# A minibinder for a Nocardioidaceae SPOR domain-containing protein

The starting design is a 91-residue minibinder that lays its strands and loops against a SPOR domain-containing protein from Nocardioidaceae.

Target sequence: MRILSHLDETDSVTADEGRPEGYIEPITAWCVEYVDPREPEVGSHQVGTFTTETEAEKLRRRLVAEGFFAELHINLIPVHTRVEDWEWDR

Starting design: GEIRFRSDLGEISARRPEKPLSRGMRKAYIYARDADGDEFLLLRVNAARTLDGTIATLVNVLRPAARRSPDYPAIMAAGERLAAEFAAELQ

Predicted structure:
């Protein structure tokens, strides 16, 4: 049972209570990103997203060697299998 | 541990999001606040549990000019300390 704030005075949810049935841990995605130095307020742009650090670093190094115009960095992003799992983690 | 100290870029501090992106991930941002009160994002600190069950940590420099600061070693050390704290939380 997810938290229903109007049901019960003892309806405080611990870390595992309310967890969706069949919860699937999210996969950590490794995203190669950059910020355009001319427009830093726009934020990061995604170049490629991978399931491993090795592949993300491979792309980052390749783009650096090819003279990519901005500094590249790697971000970690969760990838959920189901909406219910995403809702529980928020 | 709280991160707060003075640098040539301004007062350095860390900010965690109010809600995590997932239970197996930690993230924080390190800012400098200059004398005019303007904040500048310098570093992003990430930690996460990976597919093979290990814990990864990253400290990214998001403002390249920060690398030229005489206080850059201290700023990076703060980011690395926060990454280690995140890794311990995820154990």
């Amino acid at each position: 049972m997810r938290i229903l704030s109007h049901l019960d005075e003892t309806d405080s949810v611990t870390a595992d209570e309310g967890r969706p049935e069949g919860y699937i841990e999210p996969i950590t995605a490794w995203c190669v990103e950059y910020v355009d130095p001319r427009e830093p307020e726009v934020g990061s742009h995604q170049v490629g997203t991978f399931t491993t650090e090795t592949e993300a670093e491979k792309l980052r190094r390749r783009l650096v060697a090819e003279g990519f115009f901005a500094e590249l960095h790697i971000n970690l992003i969760p990838v959920h299998t189901r909406v219910e799992d995403w809702e529980w983690d928020r | 541990g709280e991160i707060r100290f003075r640098s040539d870029l301004g007062e350095i501090s860390a900010r965690r999001p109010e809600k995590p992106l997932s239970r197996g991930m930690r993230k924080a941002y390190i800012y400098a606040r200059d004398a005019d009160g303007d904040e500048f994002l310098l570093l992003r600190v990430n930690a996460a549990r990976t597919l093979d069950g290990t814990i990864a940590t990253l400290v990214n420099v998001l403002r390249p000019a920060a690398r030229r600061s005489p206080d850059y070693p201290a700023i990076m050390a703060a980011g690395e300390r926060l990454a280690a704290e995140f890794a311990a939380e995820l154990q």

Binder Leu21, Met25 and Leu58 cover a hydrophobic strip formed by target Ile74, Leu76, Ile77 and Pro78, while binder Thr50 and Ala56 rest against target Trp30. Binder Arg23, Arg44 and Arg67 form salt bridges with target Asp89, Glu33 and Glu71, respectively.

All structures and binding outcomes here come from computation rather than experiment. Each mutant is made from, and compared with, the reference, meaning the best design so far. Mutations are always in the binder.

## Leu62 to Tyr

Changing Leu62 to Tyr reduces predicted binding. The loop leucine lies against target His73, where a larger ring may fit poorly, but the mutant cannot be placed reliably enough to tell.

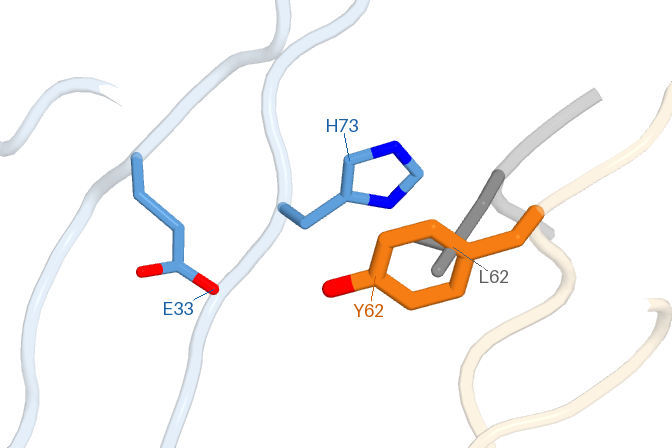
Leu62 to Tyr near target Glu33 and His73, with the old side chain gray, the new one orange and target residues blue. These views use one predicted model apiece and draw its polar contacts as dashes; the text counts only contacts that most of the models share.

## Pro20 to Ala, Leu21 to Arg, Leu58 to Pro

Predicted binding is reduced when Pro20 becomes Ala, Leu21 becomes Arg and Leu58 becomes Pro. In the reference, the two leucines cover target Pro78, Ile74 and Leu76. Disturbing that cover may be costly, though the mutant's placement is uncertain and no mutation is isolated.

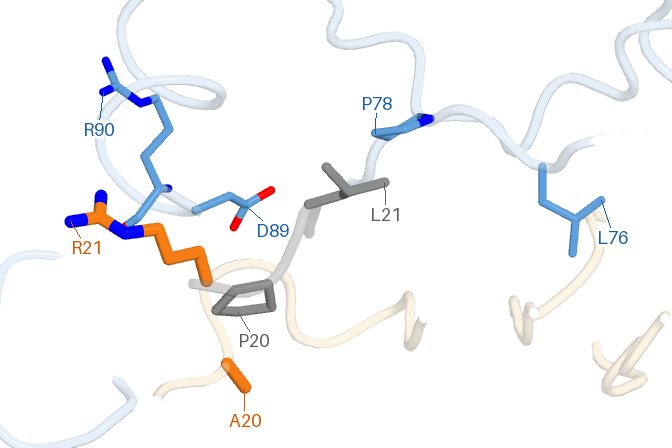
Leu21 to Arg and Pro20 to Ala, overlaid on the earlier pose near target Pro78 and Asp89.

## Ser22 to Lys, Arg44 to Asn, Arg49 to Gln

Together, Ser22 to Lys, Arg44 to Asn and Arg49 to Gln reduce predicted binding. No dependable complex emerges. One possible cause is that neutral asparagine cannot keep Arg44's salt bridge to target Glu33.

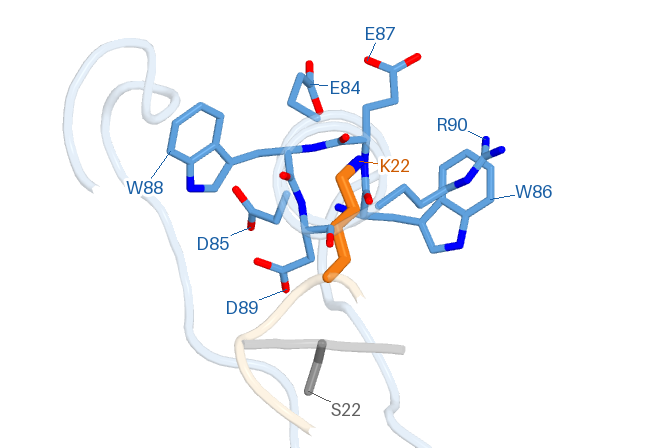
Ser22 to Lys, overlaid on the earlier pose beside target Glu84 through Arg90.

## Arg49 to Glu

With Arg49 changed to Glu, predicted binding is reduced. The arginine hydrogen-bonds to target Thr28 through its backbone, as glutamate also could, so the contacts do not explain why this mutant finds no clear position.

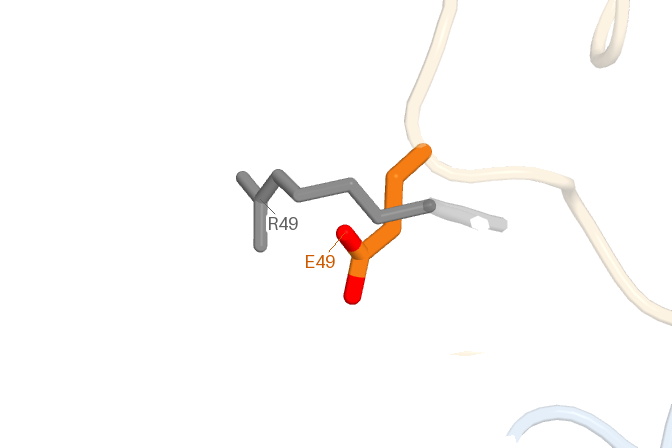
Arg49 to Glu, overlaid on the earlier pose, with no target residue close enough to draw.

## Met25 to Val

The Met25 to Val mutant shows reduced predicted binding. Methionine reaches from its strand across target Leu76, Ile77 and Pro78. Short, branched valine probably cannot span that patch, although its own contacts are unresolved.

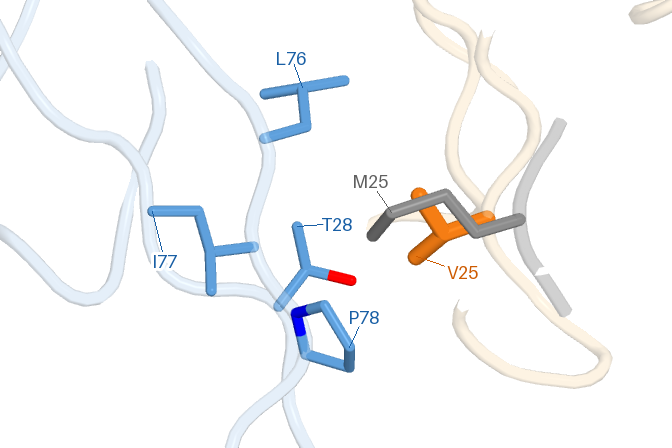
Met25 to Val beside target Thr28, Leu76, Ile77 and Pro78.

## Ala48 to Arg

Replacing Ala48 with Arg reduces predicted binding. The alanine's methyl group sits against target Thr28, and the mutant's uncertain placement may reflect too little room for a long, charged side chain.

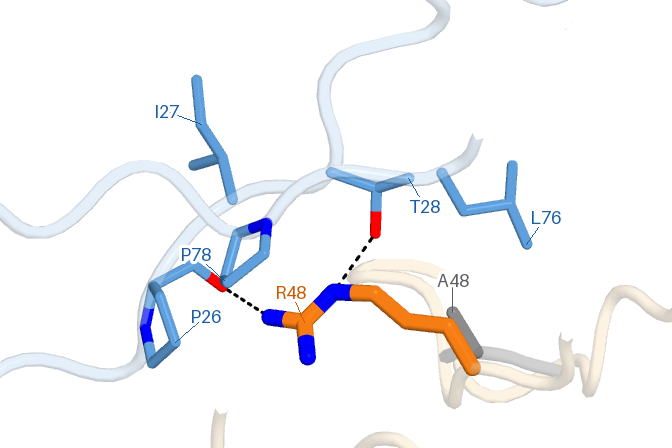
Ala48 to Arg near target Pro26, Thr28 and Leu76.

## Leu21 to Tyr, Leu51 to Phe, Asn60 to Tyr

Predicted binding is reduced by the combination of Leu21 to Tyr, Leu51 to Phe and Asn60 to Tyr. The original residues meet target Pro78, Ile27, Thr51 and His73. Any of the new rings could crowd the interface, but there is no trustworthy arrangement to inspect.

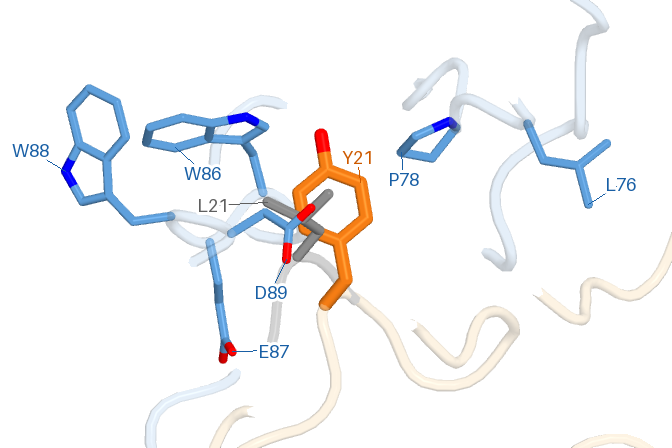
Leu21 to Tyr near target Pro78, Trp88 and Asp89.

## Arg44 to Tyr

Arg44 to Tyr leaves predicted binding reduced. Arginine pairs with target Glu33 and lies along target Asn75. The mutant's position is poorly defined, plausibly because tyrosine lacks the charge for that pairing.

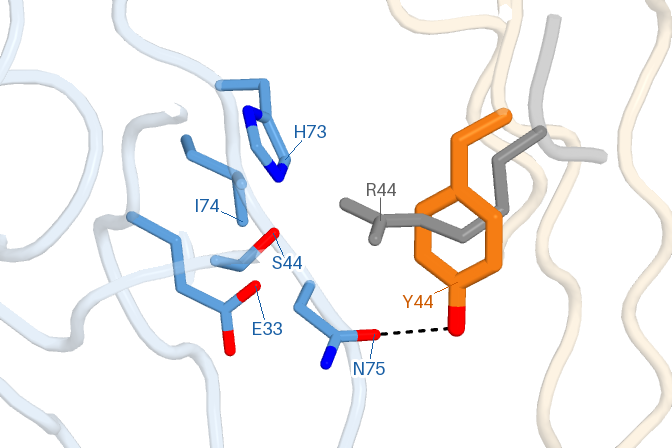
Arg44 to Tyr among target Glu33, His73 and Asn75.

## Ala78 to Glu

When Ala78 becomes Glu, predicted binding is reduced. This helix position has no consistent target contact in the reference, and the mutant has no reliable placement, so contacts offer no explanation.

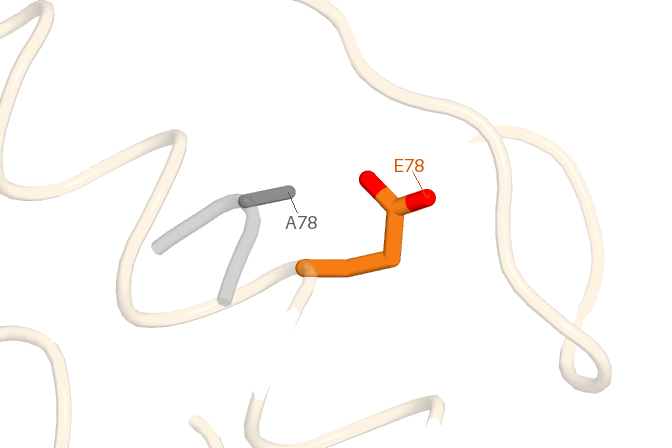
Ala78 to Glu, overlaid on the earlier pose, with no target residue within drawing range.

## Leu58 to Asn

Changing Leu58 to Asn improves predicted binding, and this mutant replaces the starting design as the reference. Nonpolar contact with target Ile74 and Leu76 gives way to a hydrogen bond with the Ile74 backbone, a natural partner for an amide.

The binder also shifts: its Arg44 gains a hydrogen bond to target His73, while its Arg23 leaves target Trp88 and Asp89. The benefit may come from the new bond, the repositioning or both.

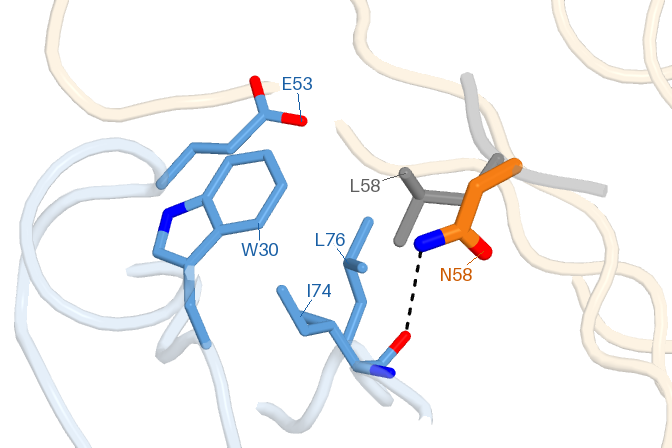
Leu58 to Asn near target Trp30, Ile74 and Leu76.

## Asn46 to Leu

With Asn46 changed to Leu, predicted binding is greatly reduced. The asparagine lies against target Leu76, which might seem to invite a hydrophobic partner, yet the mutant has no well-defined complex. The amide's shape or hydrogen-bonding ability may matter, since it bonds to target Asn75 in the starting design.

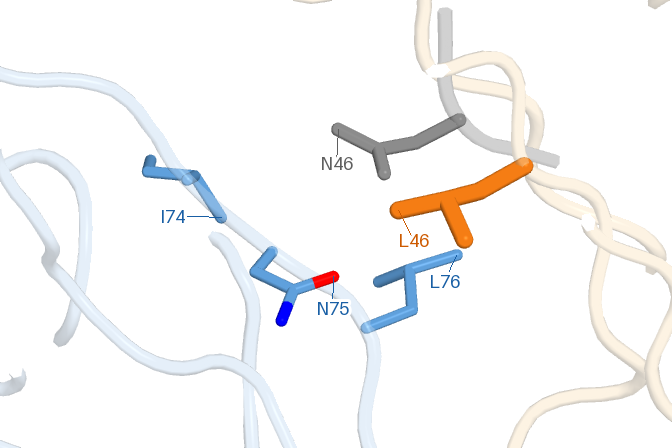
Asn46 to Leu beside target Ile74, Asn75 and Leu76.

## Lys19 to Arg, Asn58 to Pro, Val61 to Asp

Together, Lys19 to Arg, Asn58 to Pro and Val61 to Asp improve predicted binding, and all are carried forward. Where lysine only grazes target Arg90, binder Arg19 forms a salt bridge with target Glu87 and hydrogen-bonds to the target Gly18 backbone, despite lying against the target's own Arg19. Binder Pro58 trades the asparagine's hydrogen bond for contact with target Ile74 and Leu76, while position 61 remains marginal.

The binder shifts again, its Tyr29 bonding to target Asp89 as its Ala48 and Arg49 leave target Thr28. The new arginine is a plausible contributor but is not tested alone. Proline at 58, part of an earlier losing combination, is tolerated here.

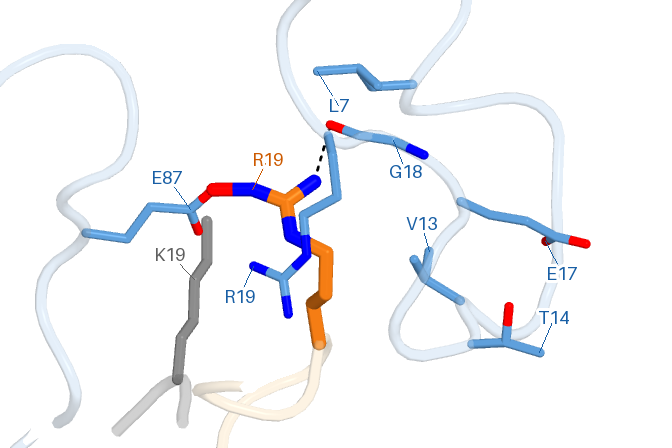
Lys19 to Arg near target Gly18, Arg19 and Glu87, with the old binder overlaid on the new pose.

## Arg19 to Asp, Pro20 to Ile, Arg44 to Lys

Combining Arg19 to Asp, Pro20 to Ile and Arg44 to Lys sharply reduces predicted binding. The mutant's contacts cannot be assigned. Aspartate may repel target Glu87, and lysine may not bridge target Glu33 and Asn75 as arginine's broad guanidinium group does.

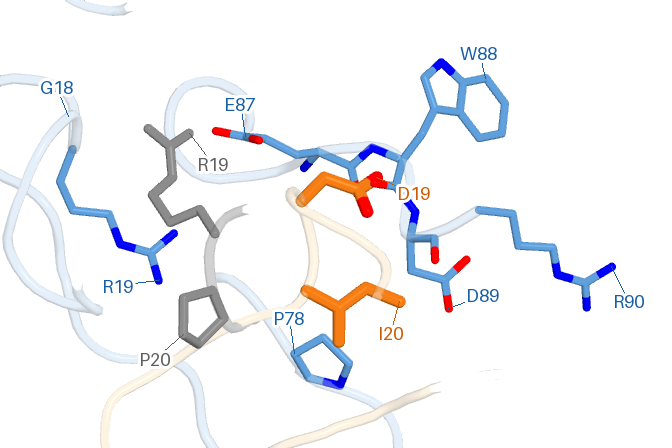
Arg19 to Asp and Pro20 to Ile, overlaid on the earlier pose near target Gly18, Arg19 and Glu87.

## Ala56 to Arg

Predicted binding is improved by Ala56 to Arg, which joins the reference. Arginine keeps the contact with target Trp30 and adds a salt bridge to target Glu53. Its long stem and charged tip appear well matched to an aromatic ring beside an acid. Elsewhere, binder Arg23 gains a salt bridge with target Glu25.

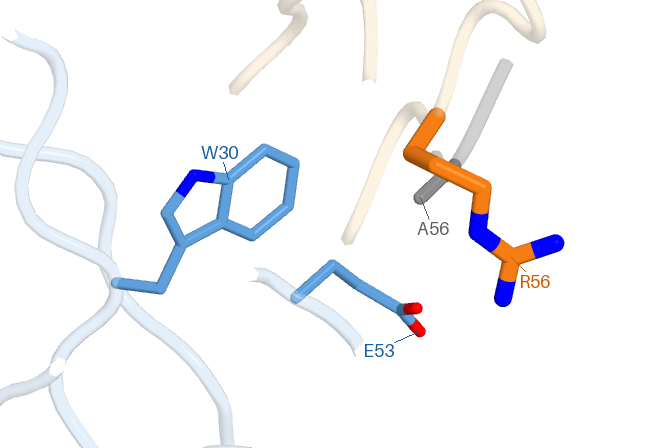
Ala56 to Arg beside target Trp30 and Glu53.

## Arg23 to Lys, Gly24 to Tyr, Tyr29 to His

The mutant carrying Arg23 to Lys, Gly24 to Tyr and Tyr29 to His has reduced predicted binding. Binder Lys23 keeps a backbone hydrogen bond to target Glu25 but lacks arginine's salt bridges to target Asp16 and Glu25. Binder His29 loses the tyrosine's hydrogen bond to target Asp89. New contacts, including binder Tyr24 against target Glu25, apparently do not compensate.

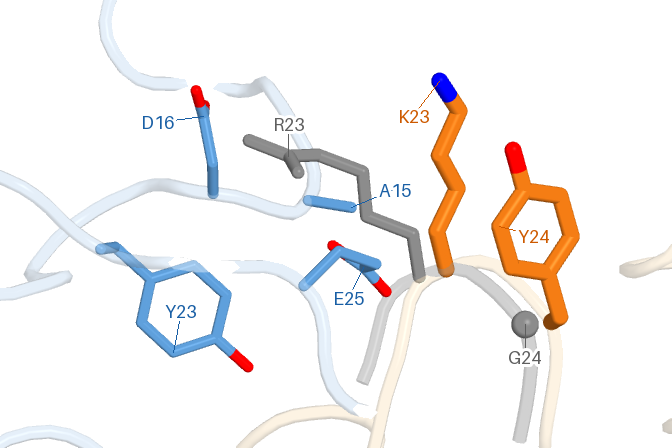
Arg23 to Lys and Gly24 to Tyr near target Ala15, Asp16, Tyr23 and Glu25.

## Gly24 to Asn, Met25 to Leu, Ala65 to Glu

Gly24 to Asn, Met25 to Leu and Ala65 to Glu jointly improve predicted binding, giving a new reference. Binder Leu25 still spans target Leu76, Ile77 and Pro78. Binder Asn24 loses glycine's backbone hydrogen bond to target Glu25, and binder Glu65 only brushes target Pro40. Binder Asn46 and Leu62 gain contact with target Asn75 and Val35, respectively, but nothing singles out a cause.

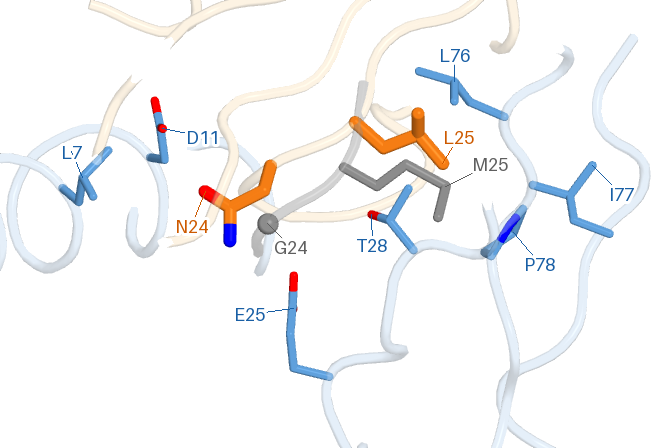
Met25 to Leu and Gly24 to Asn near target Glu25, Leu76, Ile77 and Pro78.

## Pro20 to Trp, Ala47 to Ile, Arg56 to Tyr

With Pro20 to Trp, Ala47 to Ile and Arg56 to Tyr, predicted binding is greatly reduced. Binder Trp20 keeps the backbone hydrogen bond to target Arg19, and position 47 stays peripheral. Binder Tyr56 extends its contact to target Ile74 and Leu76 but loses the salt bridge with target Glu53, while binder Leu21 moves off target Pro78. The lost charge pair or the rearranged loop contacts could be responsible.

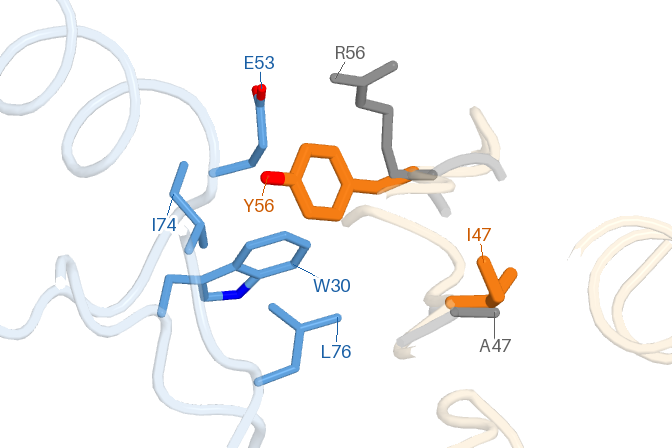
Arg56 to Tyr and Ala47 to Ile near target Trp30, Glu53, Ile74 and Leu76.

## The final design and what the target favors

The best design carries Lys19 to Arg, Gly24 to Asn, Met25 to Leu, Ala56 to Arg, Leu58 to Pro, Val61 to Asp and Ala65 to Glu. Its predicted binding is greatly improved over the start, and its interface is modelled with confidence.

Final design: GEIRFRSDLGEISARRPERPLSRNLRKAYIYARDADGDEFLLLRVNAARTLDGTIRTPVNDLRPEARRSPDYPAIMAAGERLAAEFAAELQ

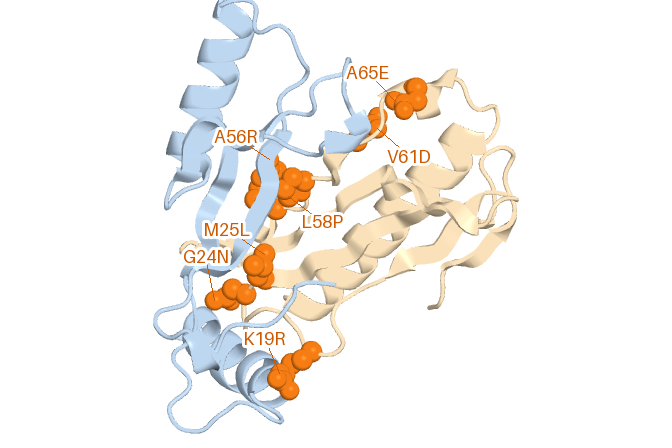
The final complex, with the target pale blue, the binder pale orange and side chains that differ from the start as orange spheres.

The predictions favor a binder that covers the target's Leu76 to Pro78 strip and pairs with the acids around it. Binder Leu21, Leu25 and Pro58 supply the nonpolar cover, although Asn also serves at 58. Arginines at binder positions 19, 23, 44, 56 and 67 meet target Glu87, Asp16, Glu33, Glu53 and Glu71, respectively, and single mutations support those at 44 and 56. Polar side chains at binder positions 27, 46 and 60 hydrogen-bond along target Ile74 to Leu76, and binder Tyr29 reaches target Asp89.

In the settings tested, the predictions disfavor Val at binder position 25, Tyr at 44 or 62, Arg at 48, Glu at 49 or 78, and especially Leu at 46. Combined mutations also suggest, less firmly, avoiding lysine in place of the interface arginines, an acid at 19, and added aromatic bulk at the expense of a salt bridge.